# Reading the interface of a glutaredoxin minibinder

The target is glutaredoxin from Clostridiales Family XVII. Incertae Sedis.

Target sequence: MGEVVVATSPWCHTCPATIRQWKDLANQYGFTVREVDVGTLEGRELAVKLYIRSVPSTIINNQVVHVGVIDRQTALDLLKKHGIIAS

Starting binder: DNPNSMSPAEFRRQLRGFLNWAKEARRDFRRMARRRGERSEDAEELEEVIEEIEDVIRRVGDDMPRLARRAHRLLQRFFRIQARHKRRNQ

Predicted complex (target, then binder):
Amino acid sequence: MGEVVVATSPWCHTCPATIRQWKDLANQYGFTVREVDVGTLEGRELAVKLYIRSVPSTIINNQVVHVGVIDRQTALDLLKKHGIIAS
Amino acid sequence: DNPNSMSPAEFRRQLRGFLNWAKEARRDFRRMARRRGERSEDAEELEEVIEEIEDVIRRVGDDMPRLARRAHRLLQRFFRIQARHKRRNQ
């Protein structure tokens, strides 16, 4: 099952909408979305490993694939490109 | 979760977590530079970030939406410093 990880922070006002967008798509297409707060131990390690410079950041297969708020079509393109959903 | 619903106590607690993280990074950057007999420019920039986090903590309770935006920008400054440091020391 495919997984999309979204790096977030408590002070990020655009993060809730971004998470909602991904969760709506996950419900529609059947993949997993995981929110990781960059202040947690896991989130700190992820930010260092992947050179995260801002939140929200979208991660697929341990690679940052998008930075910032994301529209539905761009998210769908990424899901297809990275094999999370069928082309 | 939602920045608009965060209590002052929760806000302060999260800022202290961020402060501790930034201080740990500053120590690490200084340690690495010391091995080269150098001062760390990245640690010096973190000093400014640390001072600003401390100032935000002192102000918790006043104009929380503004403080949240300020905390967000400080976090992004911290990320850029951290990413640059890692690149320079690879």

All structures and binding effects here are computed predictions, not laboratory measurements.

## Helix 1 and the N-terminal loop

What happens when the binder takes Q14I and W21E, both in helix 1?

Result: The pair is expected to hurt greatly, so the starting design remains the incumbent, the best so far. Binder Gln14 rests against target Pro10 and Trp11, and binder Trp21 against target Val38 and Arg44. The variant cannot be placed reliably on the target, leaving no new contacts to read and no way to divide the blame.

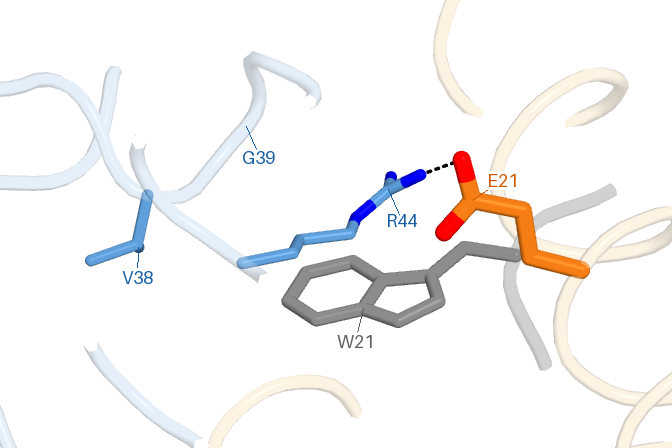
W21E near target Val38, Gly39 and Arg44, with the old side chain gray, the new one orange and target residues blue. The close-ups each come from a single predicted structure, whose polar contacts are dashed; the description keeps to bonds found in a majority of the models.

What about D1N at the binder's N terminus, together with E54R in helix 2?

Result: The variant is expected to be a stronger binder and becomes the incumbent. Where Asp1 has no lasting contact, binder Asn1 hydrogen-bonds to target Thr8 and Glu35 and touches Pro10. Binder Pro3 also meets target Cys12 and His13. Removing a negative charge may ease the approach to Glu35, although E54R, which makes no lasting contact, could contribute indirectly.

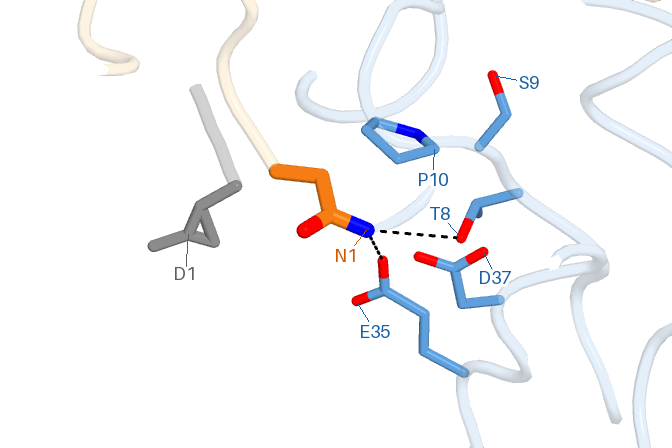
D1N near target Thr8, Pro10 and Glu35.

## Helix 3 and the target's Tyr51 to Val55 loop

Does reversing a charge with R80E make a difference?

Result: It is predicted to be neutral and is not kept. Binder Arg80 only grazes target Arg53, and Glu80 forms no lasting contact, while binder Asn1 loses its bond to target Thr8. A nearby opposite charge does not guarantee a salt bridge.

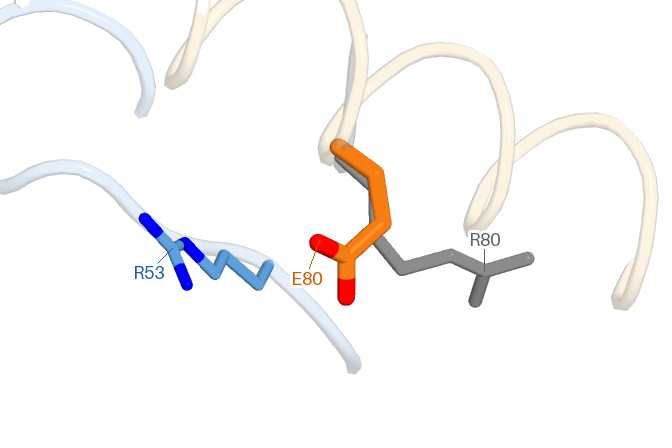
R80E near target Arg53.

How does the binder fare with M6Y in its N-terminal loop and A83G in helix 3?

Result: The combination is computed to be unfavorable and is dropped. Binder Tyr6 keeps methionine's contact with target Pro10 and adds a hydrogen bond to its backbone, but binder Asn1 lets go of target Thr8 and Pro10. Binder Ala83 brushes target Tyr51 and Arg53, Gly83 only Tyr51. The cost could lie in the disturbed N terminus or in glycine's tendency to loosen a helix.

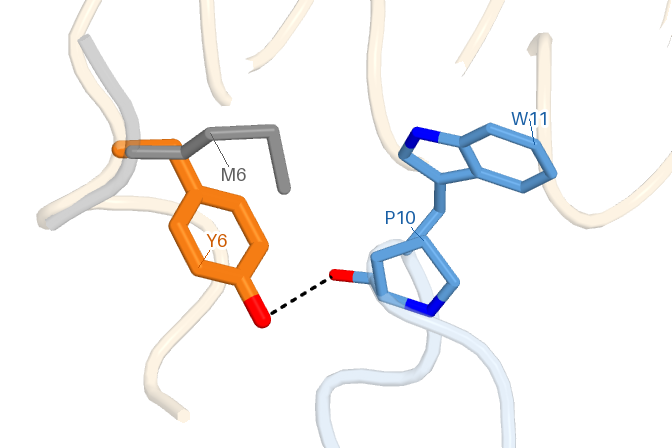
M6Y near target Pro10 and Trp11.

What if F79L trades an aromatic ring for a branched aliphatic side chain?

Result: This is predicted to be beneficial, and F79L joins D1N and E54R in the incumbent. Binder Phe79 touches target Val38, Ile52 and Arg53, whereas Leu79 lies against Arg53 and Ser54. Elsewhere, binder Leu75 reaches target Val38, binder Gln14 hydrogen-bonds to target Trp11, and binder Gln76 bonds to the backbone of target Val55. The smaller side chain may let both helices settle better, even though binder Asn1 and Pro3 give up some contacts.

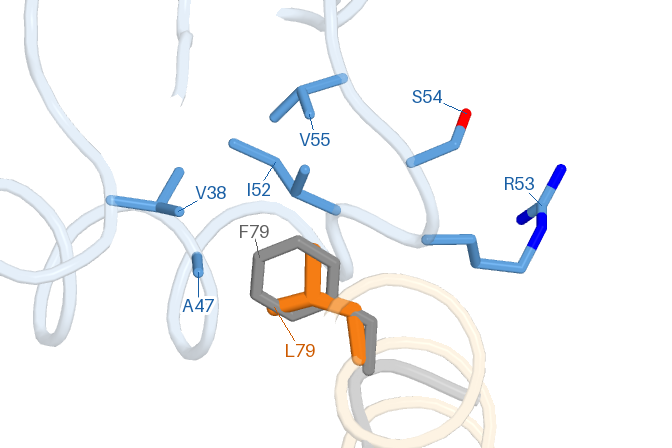
F79L among target Val38, Ile52, Arg53 and Ser54.

## Around target Trp11, Arg44 and Val55

What comes of enlarging two helix 1 residues with L15W and G17Y?

Result: The variant is expected to be a much weaker binder and is set aside. Binder Trp15 touches target Trp11 as leucine does. Binder Gly17's backbone hydrogen bond to target Arg44 gives way to a tyrosine that leans on target Gly39 and Arg44 and bonds to the Gly39 backbone. Meanwhile, binder Gln14 loses its contact with target Pro10 and its bond to Trp11, and binder Phe18 leaves Trp11. Bulk at either site may displace the helix.

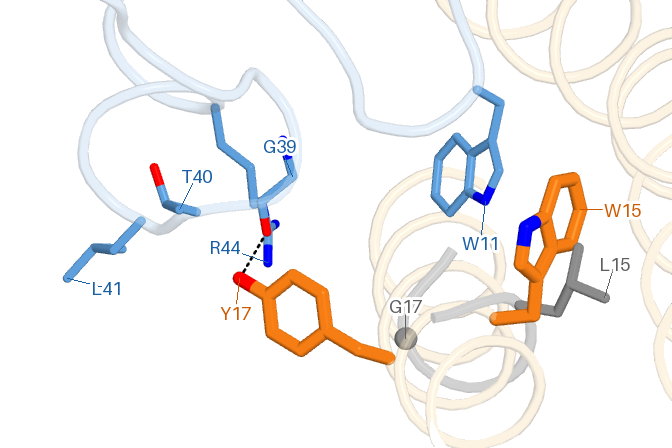
G17Y and L15W near target Trp11, Gly39 and Arg44.

And if two side chains shrink, through W21D and Q76S?

Result: The pair is predicted to be deleterious, and the incumbent stays. Binder Trp21 covers target Val38, Gly39 and Arg44, while Asp21 offers just a salt bridge to Arg44. Binder Glu24 gains contact with that arginine, but binder Gly17 loses its bond to it. Binder Ser76 skims target Arg53, giving up glutamine's hold on Ser54 and Val55. The salt bridge apparently cannot repay the combined losses.

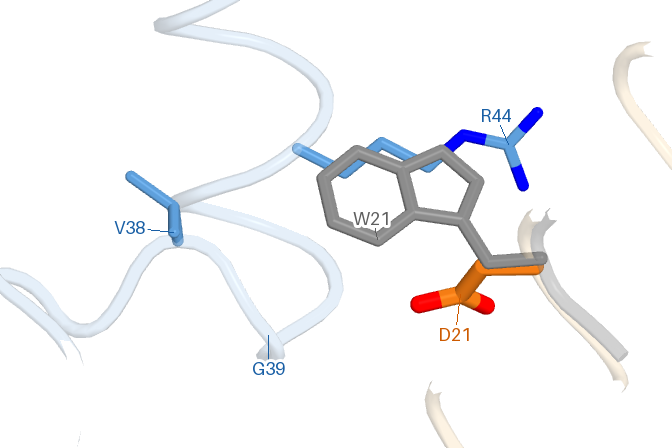
W21D near target Val38, Gly39 and Arg44.

How does F11L fare alongside Q76M?

Result: The variant is predicted to be neutral and is not adopted. Binder Leu11 touches target Trp11 as phenylalanine does. Binder Met76 lies against target Ser54 and Val55 without glutamine's hydrogen bond, and binder Pro3 gains contact with target Trp11 and His13. Nonpolar contact may offset the missing bond.

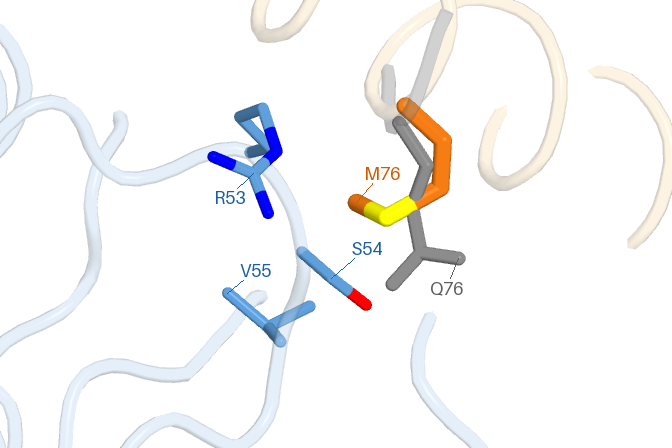
Q76M near target Arg53, Ser54 and Val55.

Suppose Q76M comes with N20D instead?

Result: Predicted binding is about the same, so the incumbent holds. Binder position 20 has no lasting target contact as either residue. Binder Met76 again exchanges the hydrogen bond for nonpolar contact with target Val55, and binder Leu79 now reaches target Ile52 without evident benefit.

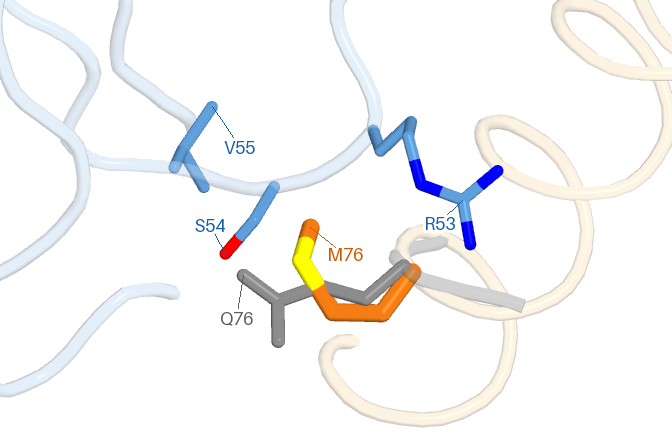
Q76M beside target Arg53 through Val55.

What does pairing Q76M with R16L do?

Result: It is expected neither to help nor to hurt, and neither substitution is kept. Binder position 16 makes no stable contact before or after, and binder Met76 still meets target Ser54 and Val55. These pairings suggest that glutamine's hydrogen bond is replaceable when another long side chain fills the space.

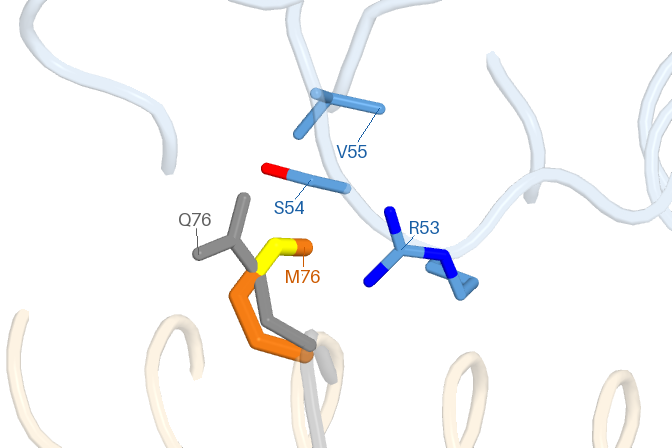
Q76M with target Arg53, Ser54 and Val55 alongside.

What follows when L79A trims position 79 further?

Result: The substitution is computed to be highly unfavorable, so leucine stays. Binder Leu79 sits against target Arg53 and Ser54, but with alanine no trustworthy arrangement of the complex emerges. Since leucine outperforms both phenylalanine and alanine, the site seems to suit a hydrophobic side chain of intermediate size.

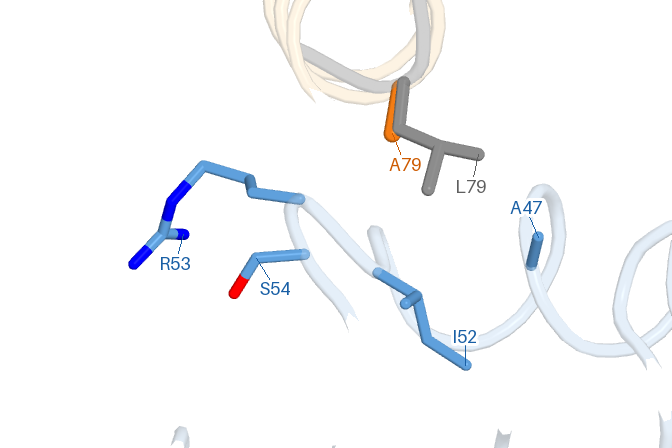
L79A, with the variant laid onto the earlier design's pose, near target Ile52, Arg53 and Ser54.

## The target's Trp11 loop and Arg44 patch

Does it matter if N4D adds a negative charge to the binder's N-terminal loop?

Result: The change is predicted to be neutral and is left behind. Binder position 4 does not engage the target steadily in either form, which may explain the indifference. Binder Asn1 regains its contact with target Pro10 to no clear effect.

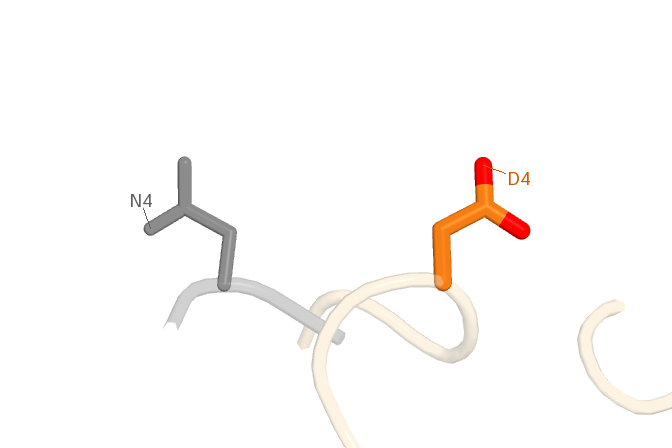
N4D, with the old binder laid onto the new pose and no target residue close enough to draw.

What is the effect of M6V with H72M?

Result: Computed binding hardly moves, and the incumbent remains. Binder Val6 loses methionine's contact with target Trp11, while binder Met72 keeps histidine's contacts with target Trp11 and Cys12 and adds Val55. Binder Gln76 loses its bond to that valine, and binder Arg80 nears the similarly charged target Arg53. Gains and losses may cancel.

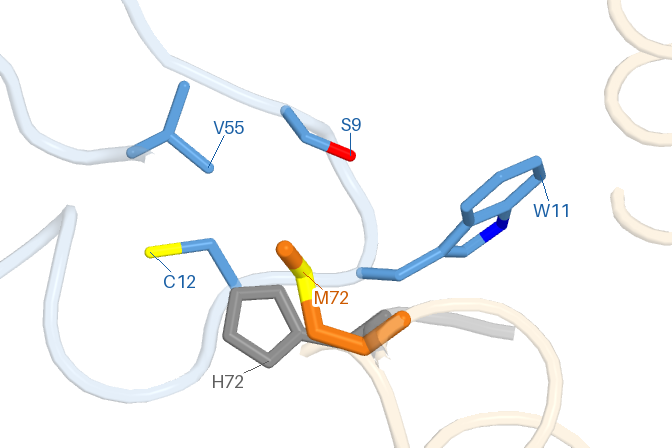
H72M near target Trp11, Cys12 and Val55.

How does the binder respond to W21Q alone?

Result: This is expected to hurt, and tryptophan is retained. Binder Gln21 still touches target Arg44 but no longer Val38 or Gly39, and binder Gly17 loses its bond to Arg44. New contacts, including a salt bridge from binder Asp28 to target Arg44, do not compensate. The broad indole ring probably supplies coverage that smaller polar groups cannot, which also fits the variants carrying W21E and W21D.

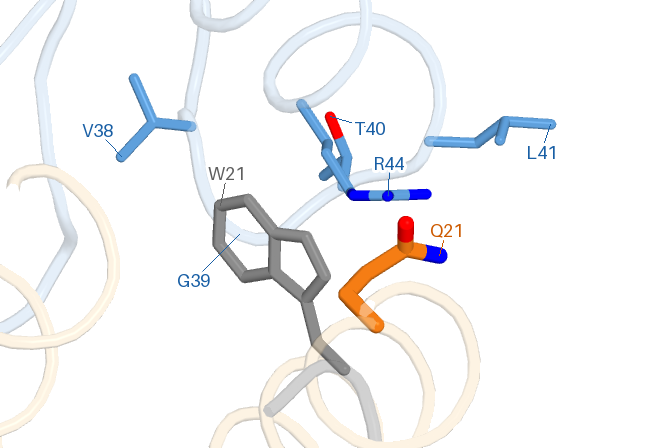
W21Q near target Val38, Gly39 and Arg44.

## The binder's C-terminal end and the rim around target Trp11

Where do Q82D and Q90I, near the binder's C terminus, lead?

Result: The variant is expected to be a weaker binder and is discarded. Binder Gln82 rests on target Val48, which the shorter Asp82 scarcely reaches, and binder Lys86 loses its bond to the Val48 backbone. Binder Ile90 also gives up glutamine's faint contact with target Tyr51. A looser hold on Val48 is a plausible cause, though neither substitution is tested alone.

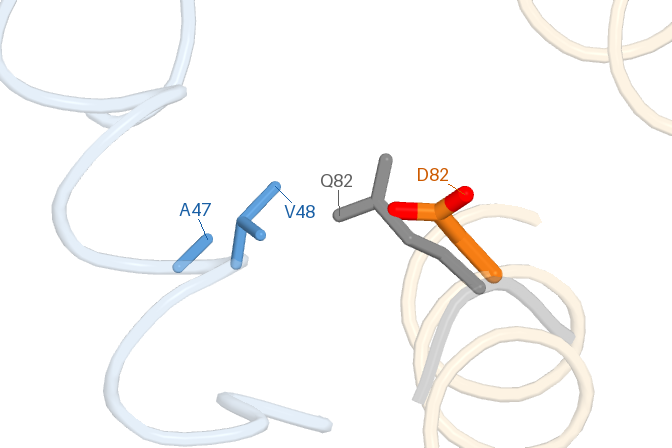
Q82D near target Ala47 and Val48.

What if two helix 3 alanines grow, through A68T and A83Q?

Result: The pair is predicted to be neutral and is not carried forward. Binder Thr68 firms up a marginal contact with target Trp11, and binder Gln83 reaches target Arg53 as well as Tyr51. Binder Arg87 is also no longer close to Arg53. The contacts do not explain why these apparent gains bring nothing.

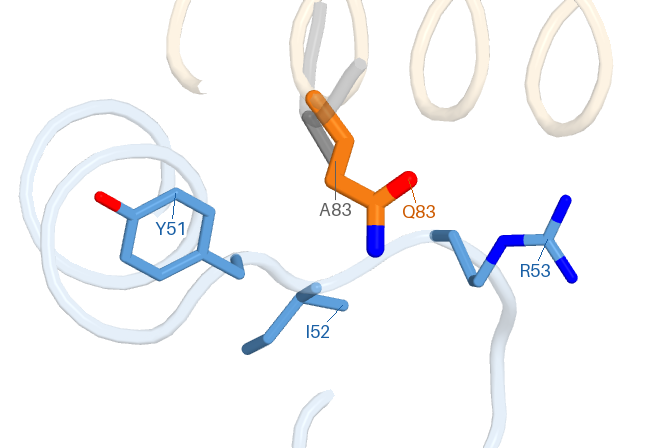
A83Q near target Tyr51, Ile52 and Arg53.

What does F11L do by itself?

Result: No real change in binding is expected, and Phe11 stays in the binder. Either side chain touches target Trp11, as binder Pro3 now does too, so an aromatic ring seems unnecessary here. This also argues against F11L having masked an effect of Q76M earlier.

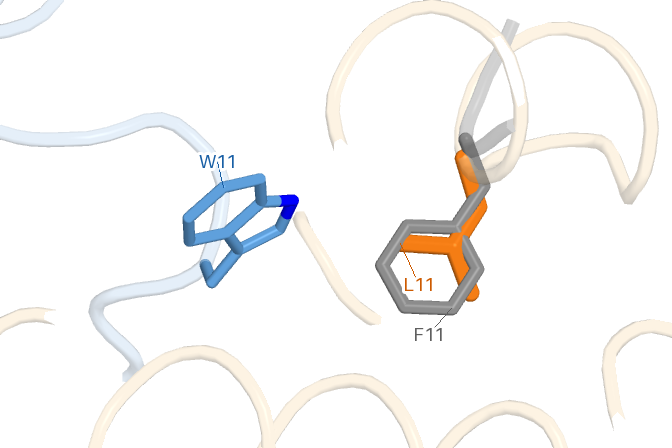
F11L beside target Trp11.

How does replacing a charge with a large ring, in R87W, turn out?

Result: It is computed to be neutral, leaving the incumbent in place. Binder Trp87 keeps arginine's contact with target Tyr51 and removes a positive charge near target Arg53. That repulsion may cost little, perhaps because water screens it.

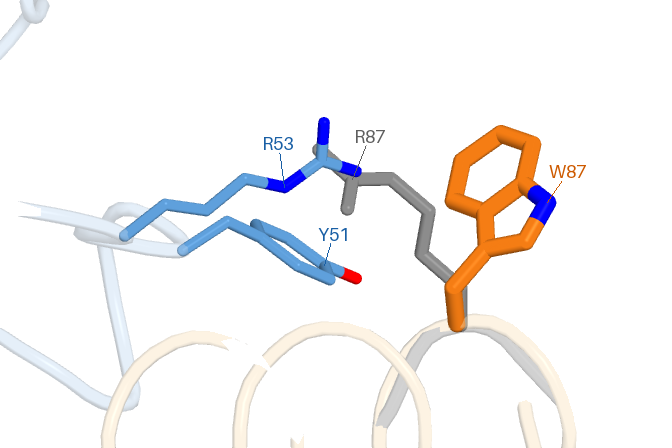
R87W near target Tyr51 and Arg53.

What do the conservative substitutions M6L and K86R bring?

Result: Together they are predicted to be neutral and are not kept. Binder Leu6 touches target Trp11 more lightly than methionine does. Binder Arg86 preserves lysine's contacts with target Val48 and Tyr51, including the Val48 backbone bond, and adds a hydrogen bond to Tyr51. Binder Arg87 no longer sits near target Arg53. These effects may be small or may offset each other.

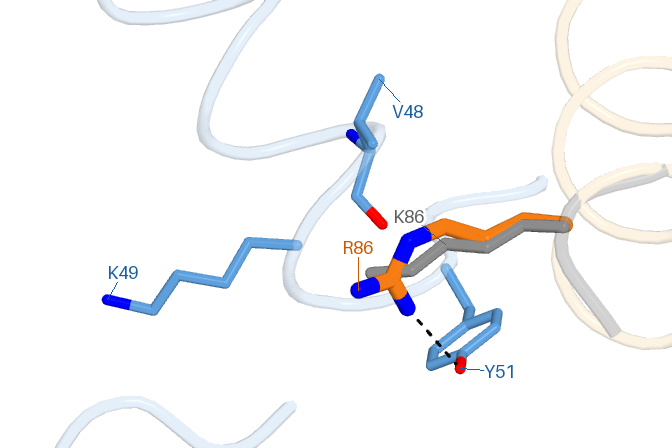
K86R near target Val48, Lys49 and Tyr51.

## The whole interface

The best design carries D1N, E54R and F79L. It is expected to be a much stronger binder than the starting design, and its interface is predicted with confidence.

Best design: NNPNSMSPAEFRRQLRGFLNWAKEARRDFRRMARRRGERSEDAEELEEVIEEIRDVIRRVGDDMPRLARRAHRLLQRFLRIQARHKRRNQ

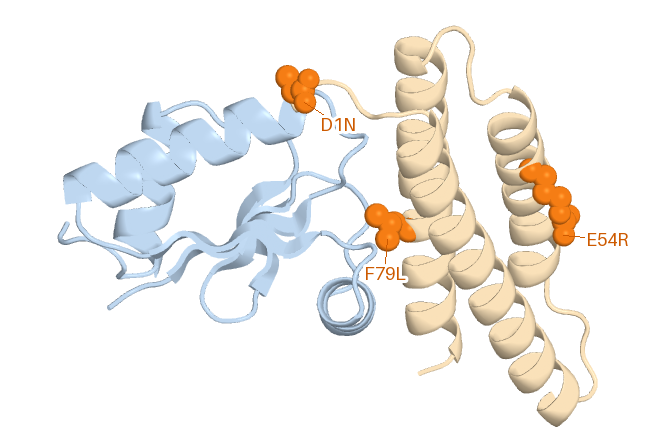
The whole final complex, with the target pale blue, the binder pale orange and side chains that differ from the start as orange spheres.

The predictions favor a largely hydrophobic cradle for target Trp11, formed by binder Phe11, Leu15, Phe18, Ala71, His72 and Leu75, with a hydrogen bond from Gln14. Leucine serves about as well at position 11. The clearest preferences are for a broad aromatic side chain at binder position 21, over target Val38, Gly39 and Arg44, and a medium hydrophobic one at 79, against target Arg53 and Ser54.

Along helix 3, the predictions accept a long side chain, glutamine or methionine, at binder position 76. They favor keeping target Val48 engaged through binder Gln82 and a lysine or arginine at 86. Binder Asn1 and Arg54 are favored as a pair, though neither is a steady contact in the final interface.

They argue against smaller polar residues at binder position 21 and alanine at 79. On the less certain evidence of paired substitutions, they also disfavor added bulk at 15 and 17, M6Y with A83G, and Q82D with Q90I. An extra hydrogen bond or salt bridge is not expected to help reliably when it costs the close fit of the two helices.